Designing a minibinder for a DUF5085 domain-containing protein

The target is a DUF5085 domain-containing protein from Streptococcus.

Target sequence: MISYNQSIHEMNVVSCLYQVNLSDLSVAFNDFITNITSAGYTIAGQLFYSINSDLNQTENMIVELFVPIEEDTCKLDDRFVFRTYFQLTDLMATRANGDTERDFSEAIQILINEIVDKNLTVKTPTFYKVYLTDNGDTFTDIMIGVRG

Starting binder sequence: SFDIDRFKEELRKEFSPPQIILFIYIIARFQRSGGDEFADAMLRLLRKLPDPEYAERFERDYIAAR

Predicted starting complex, target first:
Amino acid sequence: MISYNQSIHEMNVVSCLYQVNLSDLSVAFNDFITNITSAGYTIAGQLFYSINSDLNQTENMIVELFVPIEEDTCKLDDRFVFRTYFQLTDLMATRANGDTERDFSEAIQILINEIVDKNLTVKTPTFYKVYLTDNGDTFTDIMIGVRG
Amino acid sequence: SFDIDRFKEELRKEFSPPQIILFIYIIARFQRSGGDEFADAMLRLLRKLPDPEYAERFERDYIAAR
């Protein structure tokens, strides 16, 4: 199932680019969050990330990690980017119905098939946002900006 | 007493990539101030693991001890 016209809209977003192997993605997230919290900033919203390199690449992946904070300023080293306003619109989204690599590959394939079938133009990297719902369900929205 | 830091280290090897993201988020957002919110969110995540021992240990050794 595909949802259209989705958006990411967050205030006070800190981000950082990492070059890591897929197996080290958790280390990158931990480093990212530790730097922010150790500097005294307060996490205000869910983590999300983009894969800026090829989705089939498992070594030397380029990922950008994002997190909203409560503060309206951020003083970290030059690797970190702070945006008081972060907005992406026109996102086409599907939900991975599990946590396995196969579940993510199936979700990615759904998006690719729609892009091809509708001759859409890709405008953004693929974004991933993980949810833990009040009902205890865990799922990931996989989103990509498209035109047309 | 329950060593939360050692428990977290064990869990890093068990979680899938999306579960690790949620794990880091739950800790960063809720552990310091959360009490019931932290416990509830952690249990929901731990119950997704194939091995039920992790959720049972957390319930027994962390939740019951608070």

All structures and changes in binding described here are computed predictions, not laboratory measurements.

Trial 1. Q: The starting design is the current lead, and it has no reliable placement on the target, so its contacts are unknown. What does Ser16Pro do in the binder's loop before helix 2?
A: The variant is expected to be a weaker binder, and it too lacks a reliable placement. Serine can cap the start of a helix with a hydrogen bond, and proline may suffer because it cannot.

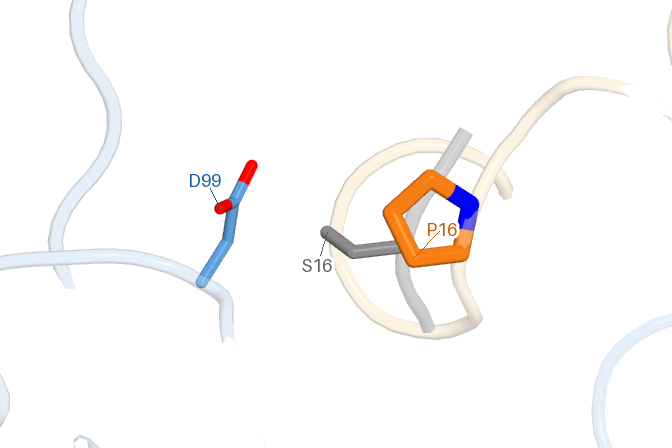
Ser16Pro is shown with the old side chain in gray, the new one in orange and target Asp99 in blue. Here and below, any dashes link polar atoms that lie close in one sampled model; some don't hold up in repeat predictions, and the text doesn't count them.

Trial 2. Q: Binder Lys48, in helix 3, has no known partner. What follows when Lys48Gln removes its charge?
A: Predicted binding is about the same, and the edit is not kept. The pose remains uncertain, so contacts cannot explain the result.

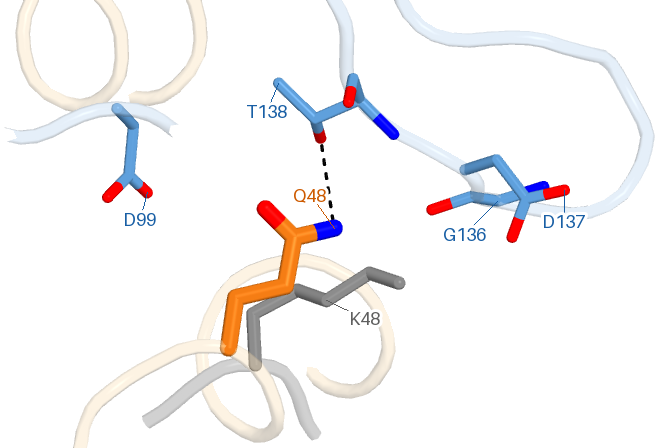
Lys48Gln is shown with target Asp99, Gly136, Asp137 and Thr138.

Trial 3. Q: Ala28Met lengthens a small side chain in binder helix 2, whose contacts are also unknown. How does the design respond?
A: A weaker binder is expected. No dependable pose emerges, but methionine may be too bulky for the space around this position.

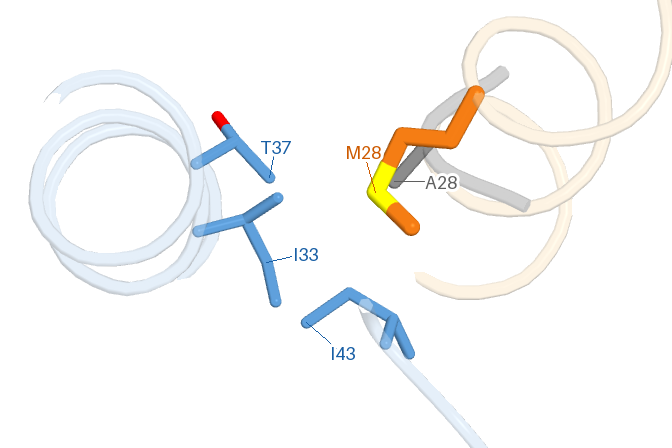
Ala28Met appears beside target Ile33, Thr37 and Ile43.

Trial 4. Q: Back in the binder's loop, where Ser16 has no assigned contact, what does Ser16Asn do?
A: Expected binding hardly moves, and serine stays. The placement is still unresolved. Asparagine, like serine, is small, polar and good at capping helices, which may be why it is tolerated where proline is not.

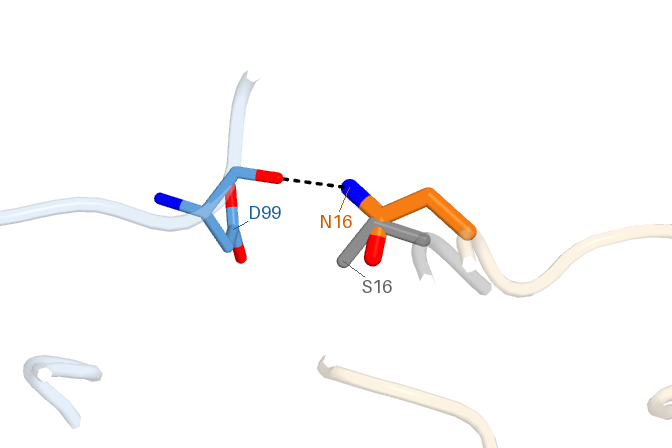
Ser16Asn is drawn with target Asp99.

Trial 5. Q: Ile24Asp puts a negative charge in binder helix 2, replacing an isoleucine with no established partners. What is the effect?
A: This design is expected to be a weaker binder. It has no trustworthy pose, but the loss of a hydrophobic side chain is a plausible cause, and aspartate is also poorly suited to the middle of a helix.

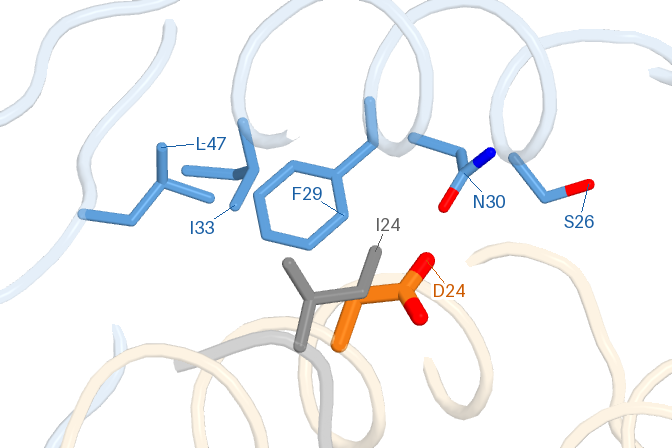
Ile24Asp is shown with target Phe29, Asn30, Ile33 and Leu47.

Trial 6. Q: Binder Pro18 sits near the start of helix 2, its contacts undetermined. What comes of Pro18Lys?
A: The variant is expected to bind about as well as the current lead, so proline stays. The complex does take a definite pose, in which Lys18 forms a salt bridge with target Asp99, rests against Asp99 and Phe104, and hydrogen bonds to the backbone of Gly98. Attractive contacts alone do not guarantee a predicted gain.

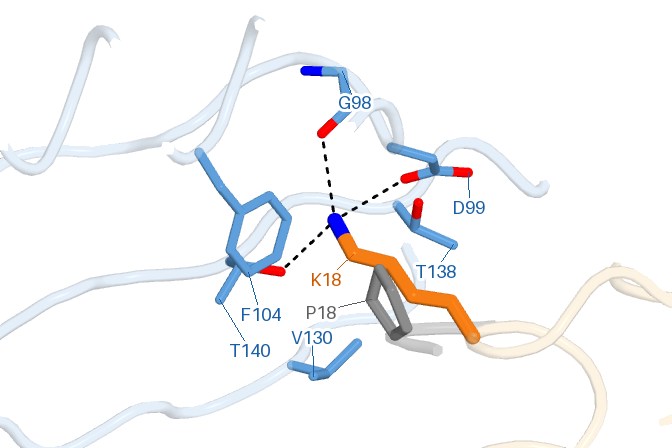
Pro18Lys appears with target Gly98, Asp99, Phe104 and nearby strand residues.

Trial 7. Q: With the partners of binder Ile24 still unknown, how does the uncharged, polar replacement Ile24Gln fare?
A: It is expected to give a weaker binder, with no settled pose. Since glutamine is neutral and comfortable in helices, the problem it shares with aspartate is probably the loss of hydrophobic surface.

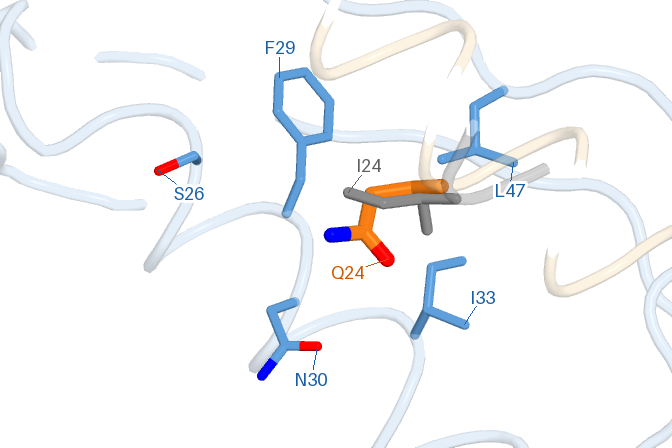
Ile24Gln is drawn beside target Phe29, Asn30, Ile33 and Leu47.

Trial 8. Q: Arg44His changes a residue of binder helix 3 whose contacts cannot be assigned. What happens?
A: The prediction is a weaker binder. The placement stays uncertain, though histidine may lack the reach or the steady positive charge that arginine supplies.

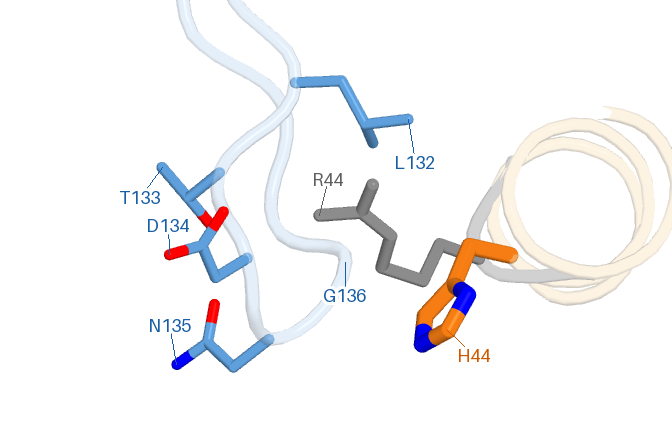
Arg44His is shown with the target stretch from Leu132 to Gly136.

Trial 9. Q: Binder Leu22 lies in helix 2, without defined partners. What does Leu22Glu do?
A: The result is expected to be a weaker binder. There is no reliable pose to inspect, but if this position is buried on binding, a charged group would pay heavily for leaving water.

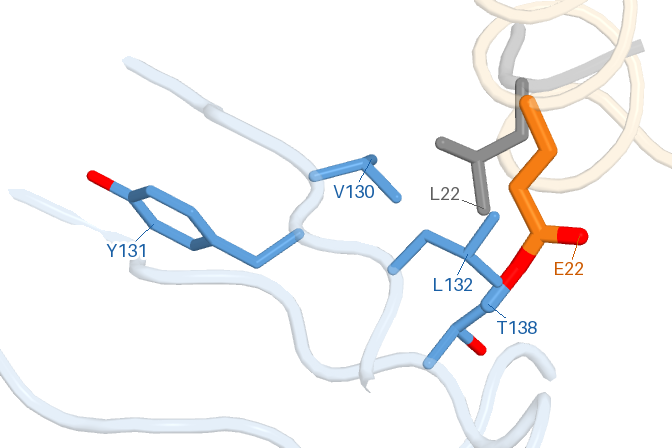
Leu22Glu appears beside target Val130, Tyr131, Leu132 and Thr138.

Trial 10. Q: Next door, binder Ile21 likewise has no known contacts. How does Ile21Asn compare with the current lead?
A: Weaker binding is expected, and the starting design stays in place. The pose is unresolved, but the result suggests that this stretch of helix 2 depends on hydrophobic side chains.

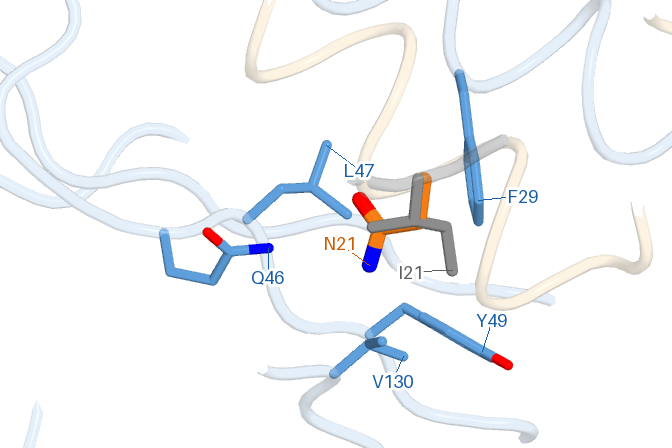
Ile21Asn is drawn with target Phe29, Leu47, Tyr49 and Val130.

Trial 11. Q: Pro17Leu replaces a proline of unknown contacts at the start of binder helix 2. What is the outcome?
A: The variant is expected to be a far stronger binder and becomes the current lead. The complex now has a well-defined pose, with Leu17 against target Leu25. Leucine probably reaches a hydrophobic patch that the compact proline ring cannot, and removing the ring may also let the backbone adjust.

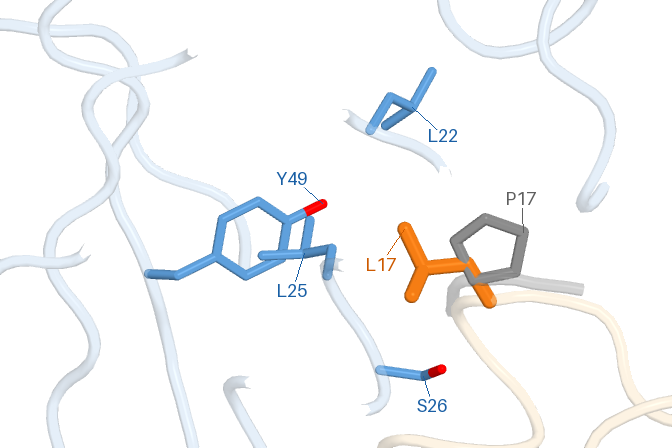
Pro17Leu is shown with target Leu22, Leu25, Ser26 and Tyr49.

Trial 12. Q: In the current lead, binder Arg29 in helix 2 lies against target Ile43 and Ala44 and hydrogen bonds to the backbone of Ile43. What does Arg29Met do?
A: A weaker binder is expected, so arginine stays. Methionine still touches both target residues but cannot donate the hydrogen bond, which is the likely cost.

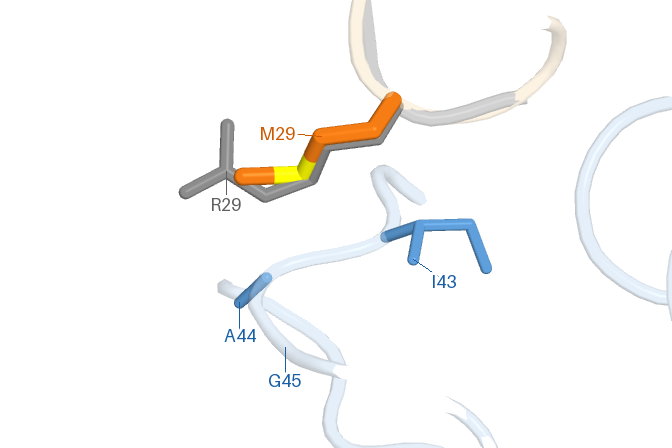
Arg29Met appears with target Ile43, Ala44 and Gly45.

Trial 13. Q: Binder Ser16 now touches target Asp99 and forms a hydrogen bond with it. What follows from Ser16Ile?
A: This variant is expected to be a far weaker binder, and it can no longer be placed reliably. Isoleucine's side chain can neither bond to Asp99 nor cap the helix. Together with the proline and asparagine results, this points to a need for a small polar residue.

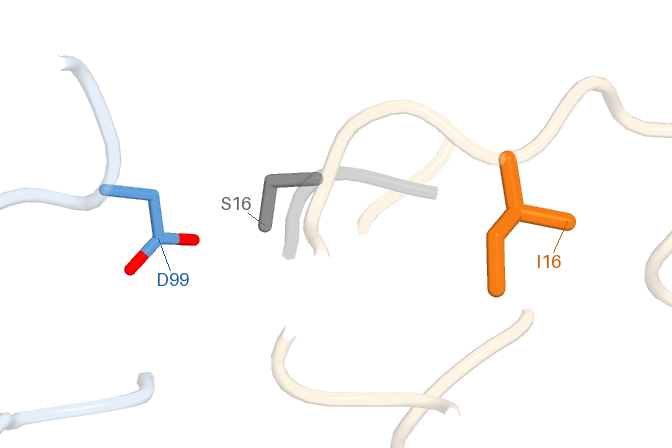
Ser16Ile is shown near target Asp99, with the variant laid onto the earlier design's pose.

Trial 14. Q: Binder Arg32, late in helix 2, only grazes target Thr42. How does Arg32Lys fare?
A: Predicted binding is essentially unchanged, and the edit is not carried forward. Lysine makes no lasting contact with the target. The charge is preserved, and the lost contact was probably too marginal to matter.

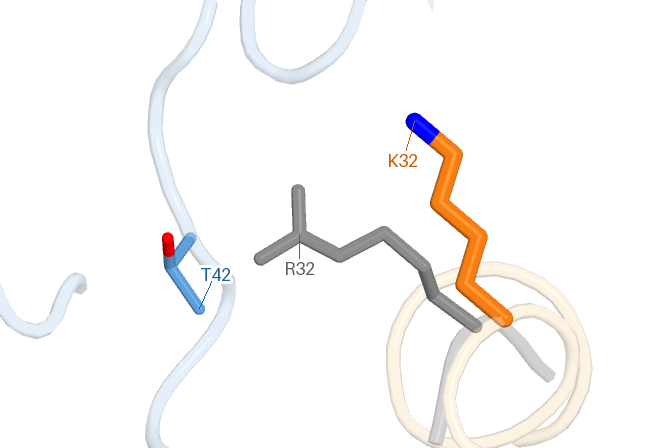
Arg32Lys is drawn with target Thr42.

Trial 15. Q: Binder Leu45, in helix 3, lightly brushes target Leu132 and Thr138. What happens with Leu45Phe?
A: The design is expected to be a weaker binder, so leucine stays. Phe45 presses on target Leu132. Elsewhere, binder Ile21 gains contact with target Val130, binder Ile26 meets Leu132, and binder Arg44 hydrogen bonds to the backbone of target Asp134, while binder Lys48 loses its packing against target Asp137. These contacts do not clearly explain the decline, although the ring may nudge helix 3 into a less favorable position.

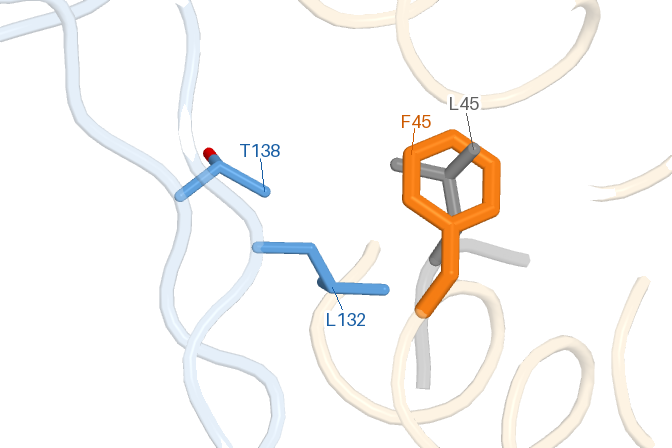
Leu45Phe appears beside target Leu132 and Thr138.

Trial 16. Q: Binder Ile20, in helix 2, rests against target Ser26. What does Ile20Met bring?
A: A stronger binder is expected, and the current lead now carries both Pro17Leu and Ile20Met. Methionine touches the same Ser26, so no new partner accounts for the gain. Its flexible, unbranched chain may fit the surface more closely or favor the helix.

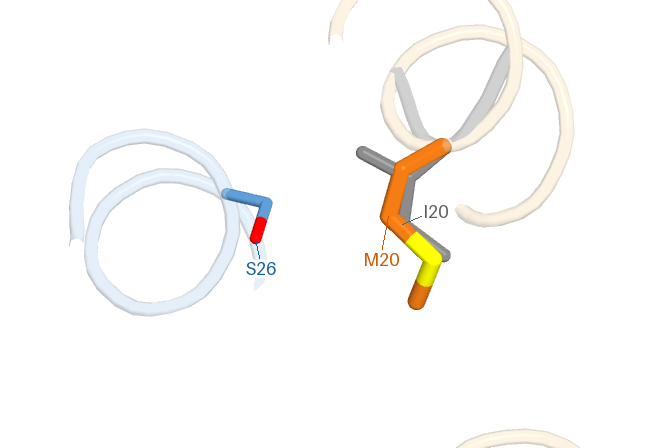
Ile20Met is shown with target Ser26.

Trial 17. Q: In this current lead, binder Arg32 has no persistent target contact. What does Arg32Lys do in this setting?
A: The variant is expected to be neither a stronger nor a weaker binder, and arginine is retained. Lysine also finds no steady partner, although binder Arg29 gains a hydrogen bond to the backbone of target Ala44. Either positive side chain seems adequate at this edge of the interface.

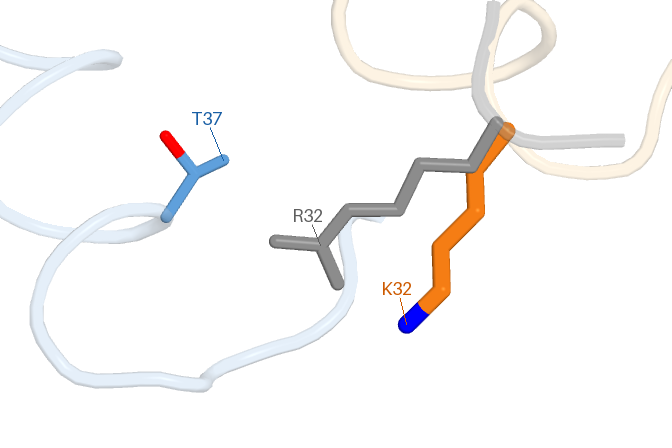
Arg32Lys is drawn with target Thr37.

Trial 18. Q: Binder Leu22 sits against the target's strand residues Val130, Tyr131, Leu132 and Thr138. What is the effect of Leu22Phe?
A: Expected binding stays about level, and leucine remains. The ring keeps the first three partners and trades Thr138 for target Gln46. Binder Arg12 also gains a salt bridge with target Asp24, and binder Arg29 a hydrogen bond to the backbone of target Ala44. Given the earlier glutamate result, hydrophobic character seems to matter more here than exact shape.

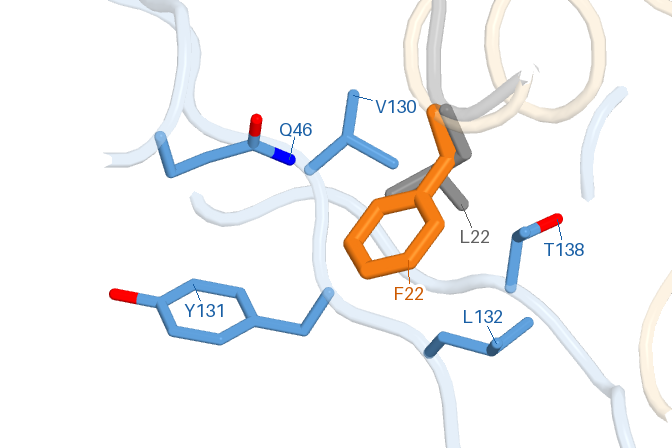
Leu22Phe appears with target Gln46, Val130, Tyr131, Leu132 and Thr138.

Trial 19. Q: Binder Ile26, in helix 2, makes only glancing contact with target Leu132. What comes of Ile26Tyr?
A: This design is expected to be a far stronger binder and becomes the current lead. Tyr26 settles against Leu132. Binder Pro18, Arg32 and Leu45 gain contacts with target Thr138, Thr42 and Leu132, respectively, while binder Lys48 stops packing against target Asp137 but has a salt bridge to it. The longer aromatic side chain probably fills a gap that isoleucine leaves, helping its neighbors to seat.

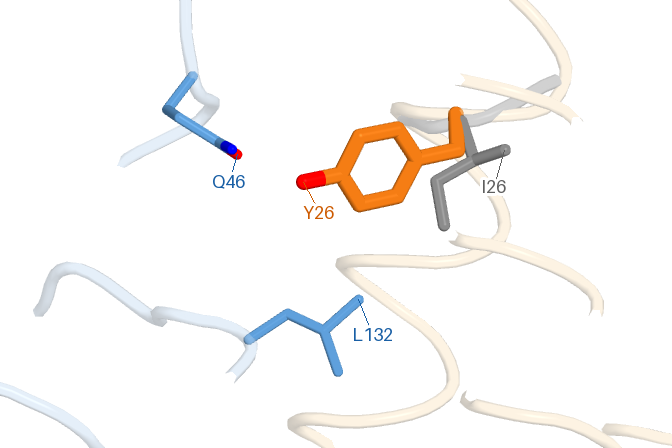
Ile26Tyr is shown with target Gln46 and Leu132.

The best design overall combines Pro17Leu, Ile20Met and Ile26Tyr, and it is expected to be a far stronger binder than the start.

Final binder sequence: SFDIDRFKEELRKEFSLPQMILFIYYIARFQRSGGDEFADAMLRLLRKLPDPEYAERFERDYIAAR

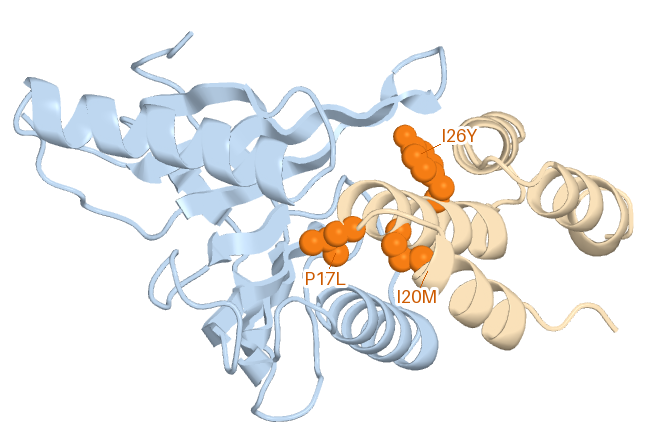
The whole final complex is shown with the target in pale blue, the binder in pale orange and the side chains that differ from the start as orange spheres.

What does this target want from a binder? The predictions favor a largely hydrophobic helix 2 at the center of the interface. The largest predicted gains come from binder Leu17, against target Leu25 and Ser26, and binder Tyr26, against target Leu132, with a further gain from Met20 on Ser26. Binder Ile21 meets target Phe29, Leu47 and Tyr49, while binder Ile24 meets target Phe29, Asn30 and Ile33. Leucine or phenylalanine at binder position 22 covers the target strand from Val130 to Leu132. Binder Pro18 and Tyr25 extend this surface, though Tyr25 is untested.

Around that core, the predictions favor polar side chains that can hydrogen bond. These are a small one at binder position 16, facing target Asp99, and arginines at binder positions 29 and 44, reaching the backbones of target Ile43 and Thr133. Lysine at 18 or 32 and glutamine at 48 make little difference in the designs where they are tried.

The predictions disfavor polar or acidic replacements at binder positions 21, 22 and 24, proline or isoleucine at 16, methionine at 29 and histidine at 44. Added bulk has to suit its site: tyrosine at 26 is expected to strengthen binding, whereas methionine at 28 and phenylalanine at 45 are expected to weaken it.